# A nanobody against an ArsR-type helix-turn-helix protein

The surface this nanobody covers is mostly helical, a stretch of hydrophobic side chains bordered by arginines, on an HTH arsR-type domain-containing protein from Chloroflexota. All structures and outcomes here are model predictions, and none has been measured.

Target sequence: MTSATRKPTNVSMDESIKALLQSKVNSFIKWDLVRFFHDTPHAKDTADNIARYIGRDLRTVEHELESLVESDILLVERVSDMSVYYLINDSPTRELIHRFMEACHDRNFRVKVINQVIQAMQFSPRHDF

Starting nanobody: QVQLVESGGGLAQAGGSLRLSCAASGRTFDIELMAWFRQPPGKEREFVAAGFWRLDITYYADSVKGRFTISRDNAKNTVYLQMNSLKPEDTAVYYCAALVEDPRGYYAEFPYWGQGTQVTVSS

Folding the sequences together gives this model.
């Protein structure tokens, strides 16, 4: 009978993180947006302001914000004829995002994320920067 | 910091070839992945090709697969894009970009970009 030593699980990509990357956080801009809302969890703002904060083109950011709303990562509400975006209040989703952001402190994990995002870019007509 | 300088752009005939170069300088040890993007006239910037700096893993947009080849010379801190079988729709400003390791563990974007080099393909 052989004894096996398990590697630390905090650096591995579990199935829920893989699903997140495959269908929801599948571009570098979406990764940046998720980081922004994770780091500023009370943020509730327009696409124009968010684009300015992360240094990205407004039209590209609007598109990716709408995609994250469709994926149930963000919510949107109408305020004085403007759309404002904020992180979904769902506790499991916030915990998943937190685990993903914590895992990104590990270089080997980031290489795996880069691989997933670039694979998505190979098959999508949309290319976000 | 990393600085990137593209070269090798110019005018080509349809069916022809060009080779782009991107020379990196500064803190190049931190480079994780090098990528080529392009911005066609009046369109959004789009992904072309990417390669890891220290792994033999490369990626290509479907529109260039089989025609373009990314390669590197780490001794010269340079990445190349060999563009064969050029088409008029390959006309764009081509940008080199570097994805650099973030010690805090966040990637948001390619933080370093070259100035761009124009590629024009005539029929």
């Amino acid at each position: 009978m052989t004894s096996a030593t398990r590697k630390p699980t905090n650096v591995s990509m579990d199935e829920s993180i893989k699903a997140l990357l495959q269908s929801k956080v599948n571009s570098f801009i979406k990764w940046d947006l998720v980081r922004f809302f994770h780091d500023t969890p009370h943020a509730k703002d327009t696409a124009d302001n968010i684009a300015r904060y992360i240094g990205r083109d407004l039209r590209t950011v609007e598109h990716e914000l709408e995609s994250l709303v469709e994926s149930d990562i963000l919510l949107v509400e109408r305020v004085s004829d403007m759309s404002v975006y904020y992180l979904i209040n769902d506790s499991p989703t916030r915990e998943l995002i937190h685990r993903f952001m914590e895992a990104c402190h590990d270089r080997n994990f980031r290489v795996k994320v880069i691989n997933q995002v670039i694979q998505a870019m190979q098959f999508s007509p949309r290319h976000d920067f | 910091q990393v600085q990137l300088v593209e070269s090798g752009g110019g005018l080509a005939q349809a069916g022809g070839s060009l080779r782009l170069s991107c020379a990196a300088s500064g803190r190049t040890f931190d480079i994780e992945l090098m990528a080529w993007f392009r911005q066609p006239p009046g369109k959004e910037r789009e992904f072309v090709a990417a390669g890891f700096w220290r792994l033999d893993i490369t990626y290509y947009a479907d529109s260039v697969k089989g025609r373009f080849t990314i390669s590197r010379d780490n001794a010269k801190n340079t990445v190349y894009l060999q563009m064969n079988s050029l088409k008029p729709e390959d006309t764009a400003v081509y940008y080199c970009a570097a994805l650099v390791e973030d010690p805090r563990g966040y990637y948001a974007e390619f933080p370093y970009w070259g100035q761009g080099t124009q590629v024009t393909v005539s029929s």

Numbering runs sequentially along each chain, with no antibody scheme. At the start, the binder's CDR2 lies on target V111, I114 and I118, its framework covers M121 and F129, and its CDR3 reaches F28, W31, H105 and several arginines. Each mutant is made from, and compared with, the parent sequence, meaning the best design so far.

## 1. L99W and E101Q

This mutant's predicted affinity is lower than the parent's. In CDR3, L99 rests against target F28 and I114, while E101 forms salt bridges with target R107 and R110. The mutant has no reliable pose. Tryptophan may crowd the site and glutamine gives up the charge, but the two effects cannot be separated.

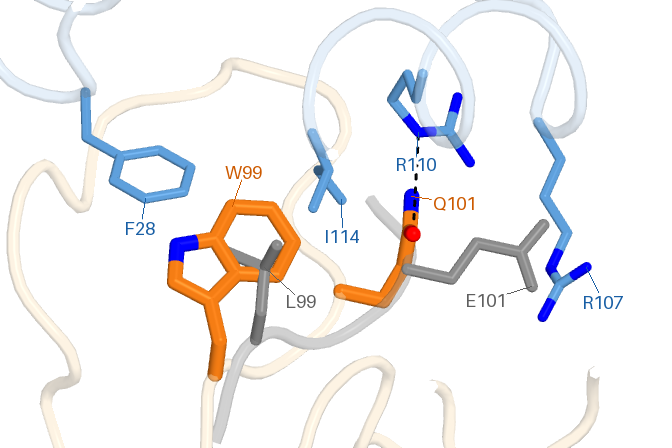
L99W and E101Q beside target F28, R107, R110 and I114, with old side chains gray, new ones orange and target residues blue. Each close-up shows one of several predicted models, with close polar atoms joined by dashes; the text counts only contacts that most of the models share.

## 2. A50F and Y107V

The prediction classes this pair as affinity-lowering. A50 in CDR2 only grazes target I118, and Y107 in CDR3 lies against target W31, R110 and I114. One mutation adds a ring and the other removes one. With no dependable pose, either could be responsible.

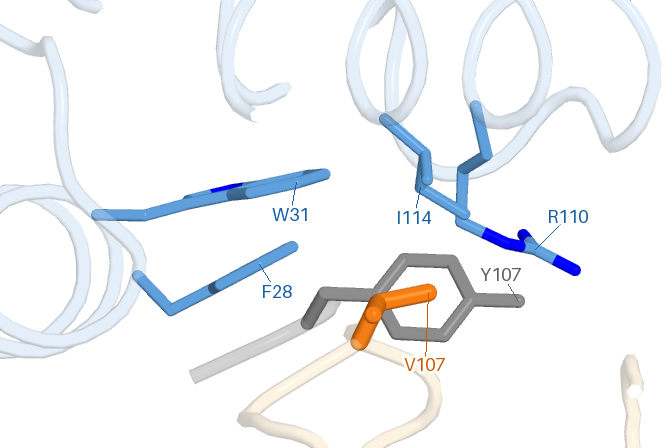
Y107V with target F28, W31, R110 and I114.

## 3. Y107G

Introducing Y107G raises predicted affinity. The tyrosine's packing disappears, and glycine merely brushes target W31, R35, C104 and R110. Elsewhere, binder A35 and A97 gain contact with target F129. Losing the ring, or gaining backbone freedom, may let the binder seat better. Y107G joins the parent sequence.

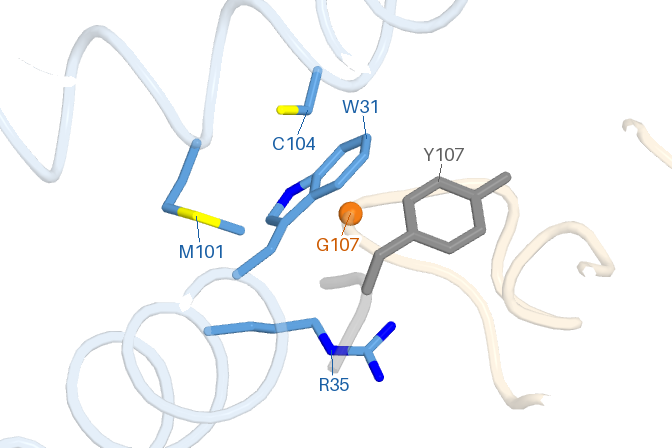
Y107G with target W31, R35, M101 and C104, the old binder superposed on the new pose.

## 4. Y59D and Y106M

Against the parent, these mutations lower predicted affinity sharply. Y59 in CDR2 hydrogen-bonds to target N115 and packs there and on I118. Y106 in CDR3 lies against target R35, M101 and H105 and hydrogen-bonds to H38 and D39. The mutant cannot be placed confidently. Each tyrosine offers both a broad ring and a polar tip, a combination neither replacement has, though the loss cannot be apportioned.

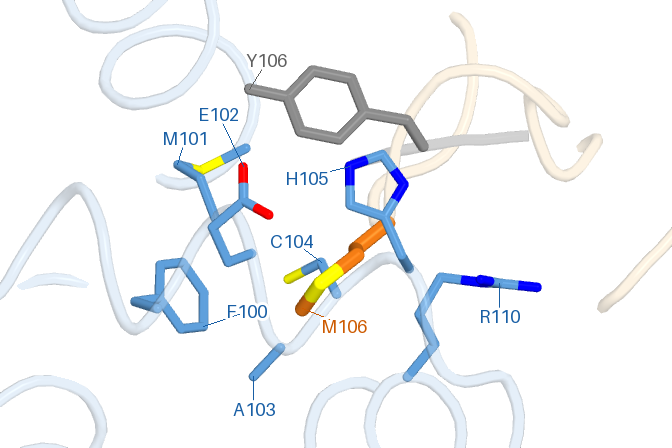
Y106M with target F100 through H105 and R110, the mutant superposed on the earlier pose.

## 5. F52V

Affinity is predicted to be far lower with F52V. The CDR2 phenylalanine covers target V111 and I114, and the valine mutant has no trustworthy pose. Lost hydrophobic contact may contribute, but there are no new contacts to explain so large a drop.

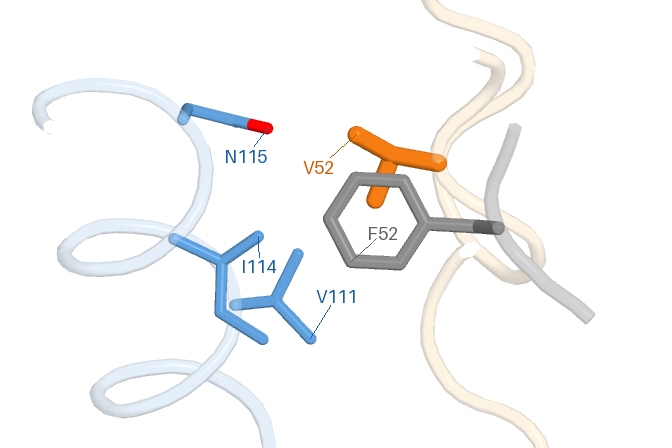
F52V with target V111, I114 and N115.

## 6. A35I and A97T

This mutant is predicted to bind more weakly. Both alanines, in CDR1 and CDR3 respectively, touch target F129, whereas neither replacement holds a steady contact. Binder G105 and A108 gain backbone hydrogen bonds, but those from Y59 to target N115 and Y106 to target D39 go. The branched side chains probably leave less room for the target's ring.

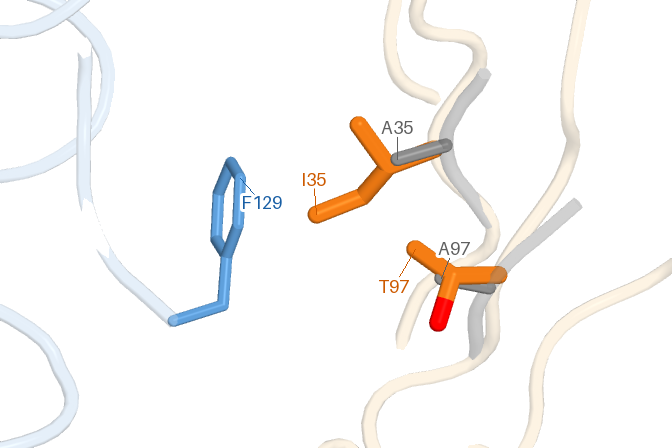
A35I and A97T with target F129.

## 7. F52Y and Y59S

Introducing this pair greatly lowers predicted affinity, and no convincing pose emerges. Tyrosine adds a hydroxyl to the ring facing target V111 and I114, while serine is probably too short to replace Y59 on target N115 and I118. Y59 is replaced in both this mutant and mutant 4, which suggests it matters, although it never changes alone.

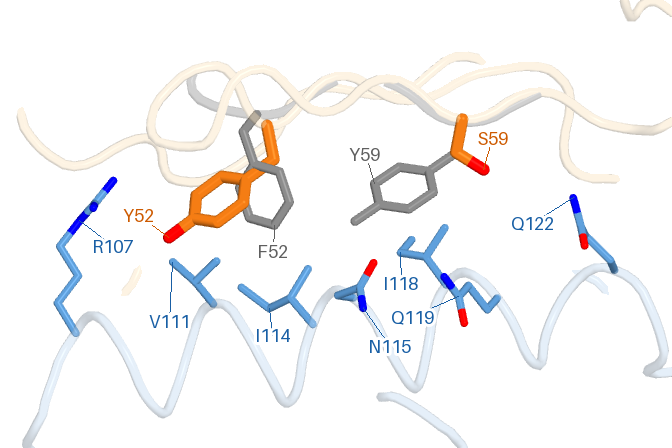
Y59S and F52Y with target R107, V111, I114, N115, I118, Q119 and Q122, the mutant superposed on the earlier pose.

## 8. G107L

Relative to the parent, G107L reduces predicted affinity. Leucine packs against target W31 and I114, where glycine has only glancing contacts. The loop gains backbone hydrogen bonds, but binder R104 comes near the like-charged target R35 and Y106 loses its bond to target D39. Glycine outperforms both tyrosine and leucine, so the loop's fit seems to matter more than filling this space.

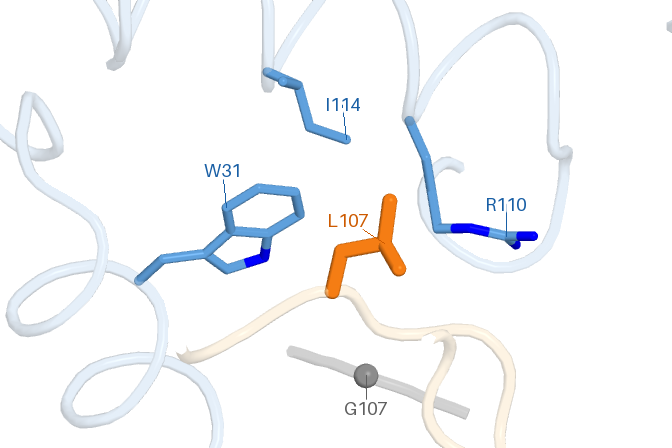
G107L with target W31, R110 and I114, the old binder superposed on the new pose.

## 9. F52Q and P111Y

Predicted affinity stays about the same. Q52 trades packing on target V111 and I114 for a hydrogen bond to N115. In CDR3, P111 touches target R56 and F129, while tyrosine finds no lasting partner. Binder A108 gains target I114 and E109 pairs with target R56, but A35 and A97 leave F129. The gains and losses may cancel, and the parent stands.

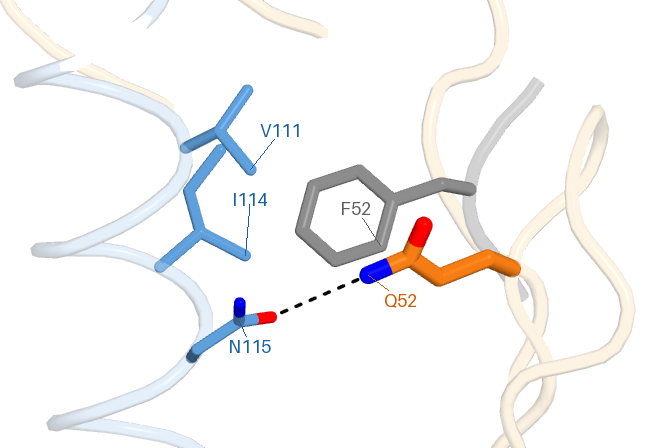
F52Q with target V111, I114 and N115.

## 10. F52I and P111A

The prediction marks this pair as affinity-enhancing. I52 only skims target N115, and A111 gives up proline's contacts. Again A108 gains target I114, E109 pairs with target R56, and both A35 and A97 leave F129. Binder E46 also reaches target R126. Removing proline may relax CDR3, but the contacts do not explain why this pair outdoes the previous one, and neither mutation is isolated. Both are carried forward.

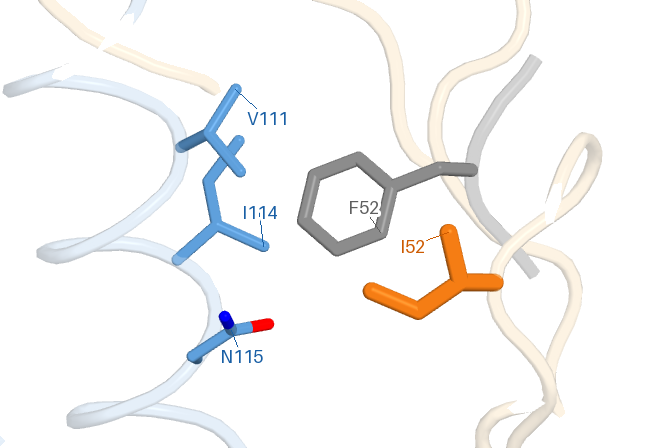
F52I with target V111, I114 and N115.

## 11. E109Q and F110E

These CDR3 mutations bring a large fall in predicted affinity. E109 forms a salt bridge with target R56, despite lying near target D32, whereas Q109 rests on target W31. F110 packs against target F28, M121 and F129, while E110 makes no stable contact. Binder L33 gains target I114 as L99 and A108 lose it. Removing an ion pair and putting charge into a hydrophobic site could both be costly.

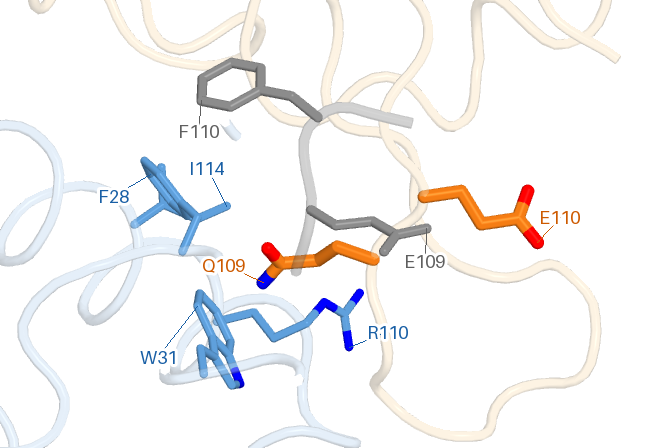
E109Q and F110E with target F28, W31, R110 and I114, the old binder superposed on the new pose.

## 12. L55E and E109S

With the parent as baseline, predicted affinity drops. Position 55 in CDR2 has no steady contact as either leucine or glutamate. S109 barely reaches target D32 and R56, so the salt bridge is gone. New bridges from binder E44 to target R126 and binder D102 to target R35 apparently do not compensate.

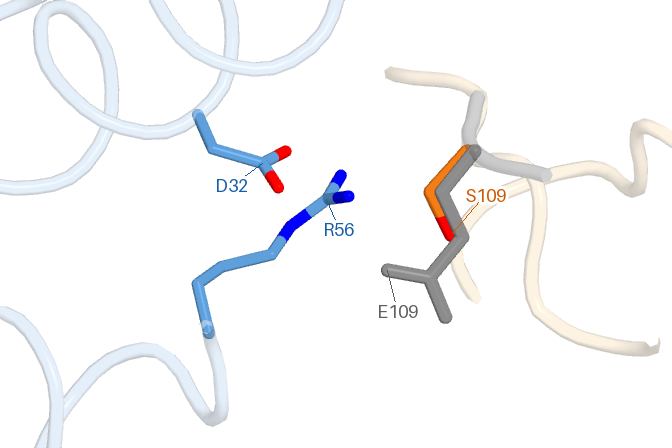
E109S with target D32 and R56.

## 13. E109S and F110S

This mutant also has lower predicted affinity. S109 hydrogen-bonds to target R110 in place of the R56 bridge, and S110 keeps none of phenylalanine's packing. As in mutant 11, binder L33 takes up target I114 and F129 while L99 leaves I114, suggesting a similar rearrangement when the ring goes.

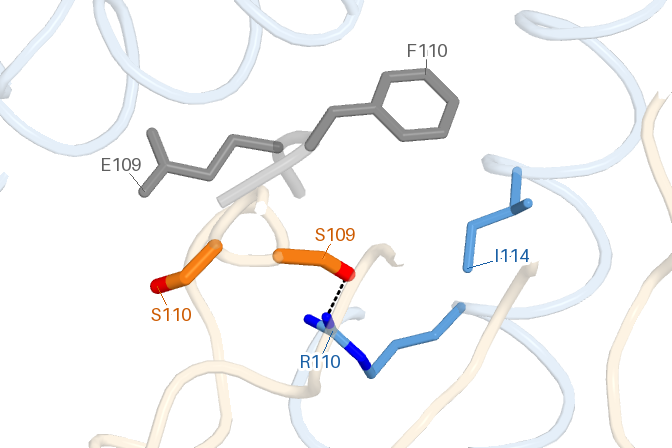
E109S and F110S with target R110 and I114, the old binder superposed on the new pose.

## 14. E109S

Alone, E109S is predicted to weaken binding. Serine scarcely touches target R56, binder E46 loses target R126, and D102 pairs with target R35. The R56 bridge thus seems worth the nearby repulsion from target D32. This mutation could account for the decline in mutant 12 without any harm from L55E.

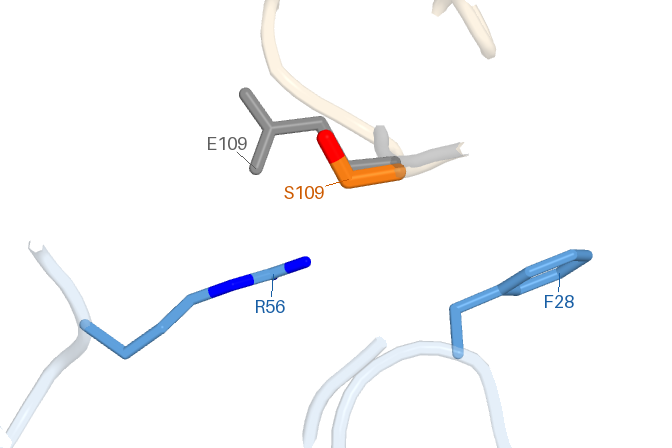
E109S with target F28 and R56.

## 15. L55E and L99R

Introducing these mutations raises predicted affinity, and the pose shifts. Position 55, previously without a steady partner, now forms a salt bridge with target R107. R99 keeps leucine's contact with target F28, gives up I114, pairs with target D32, and both packs on F129 and hydrogen-bonds to its backbone. Binder L33 picks up target F28 and I114. Arginine's long aliphatic stem and charged tip seem to suit this mixed site, despite nearby target R35 and R56. The credit cannot be divided, and both mutations are kept.

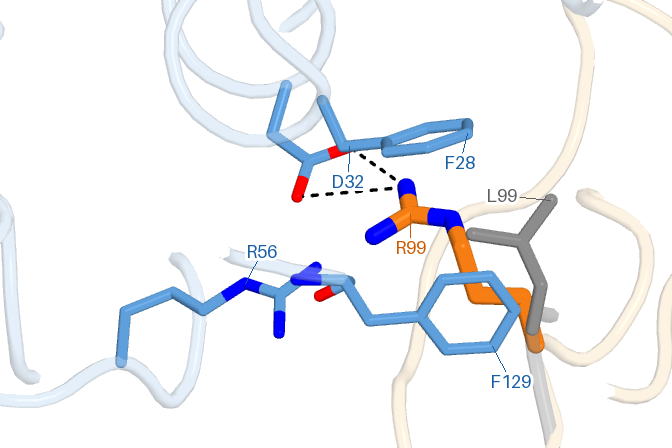
L99R with target F28, D32, R56 and F129, the old binder superposed on the new pose.

## 16. D102T

D102T leaves predicted affinity near baseline. The CDR3 aspartate pairs with target R35, while threonine has no consistent contact, and binder R104 and G105 lose their backbone hydrogen bonds to target H105. These interactions appear dispensable here, for reasons the contacts do not reveal. The parent keeps D102.

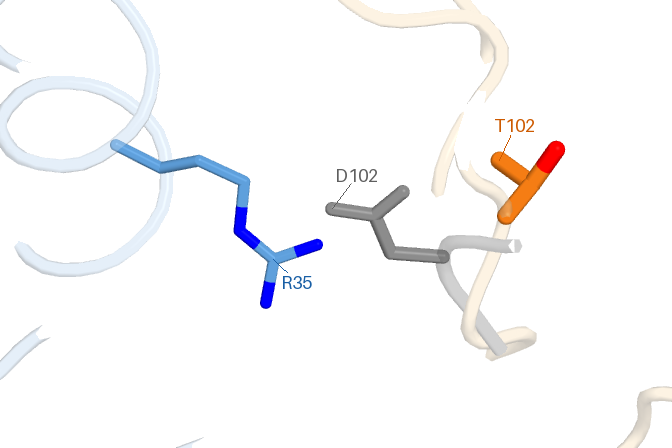
D102T with target R35.

## What the predictions favor

The best design is mutant 15, carrying F52I, L55E, L99R, Y107G and P111A. It is predicted to bind far better than the starting nanobody, with moderate confidence in the modelled interface.

Final sequence: QVQLVESGGGLAQAGGSLRLSCAASGRTFDIELMAWFRQPPGKEREFVAAGIWREDITYYADSVKGRFTISRDNAKNTVYLQMNSLKPEDTAVYYCAARVEDPRGYGAEFAYWGQGTQVTVSS

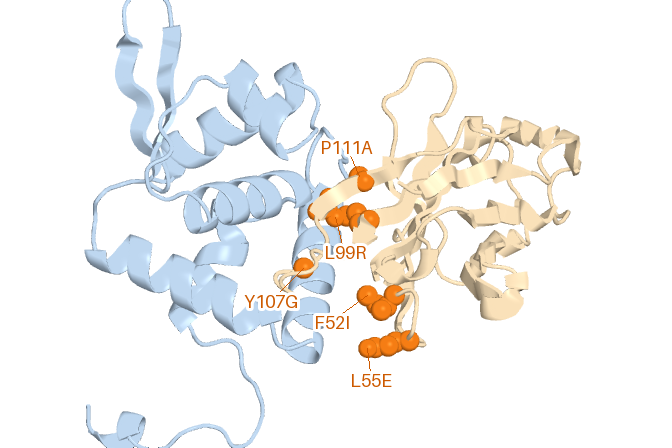
The final complex, with the target pale blue, the binder pale orange and side chains that differ from the start as orange spheres.

The predictions favor hydrophobic cover for target F28, I114, I118, M121 and F129, supplied by binder L33, F37, F47, I52, Y59 and W113, with small residues at 35 and 97 beside F129. They favor keeping tyrosines at binder 59 and 106, although the evidence comes from paired mutations. Around this core, charges are matched: binder E55 meets target R107, binder E32 and E101 meet target R110, and binder R99 meets target D32. CDR3 does best with glycine at 107, and alanine at 111 succeeds alongside I52.

The changes to avoid are bulk at binder 107, branched residues at 35 and 97 together, and valine at 52 on its own. Replacing E109, alone or with F110, is also disfavored, though that evidence predates the pose shift and neither is among the final design's main contacts.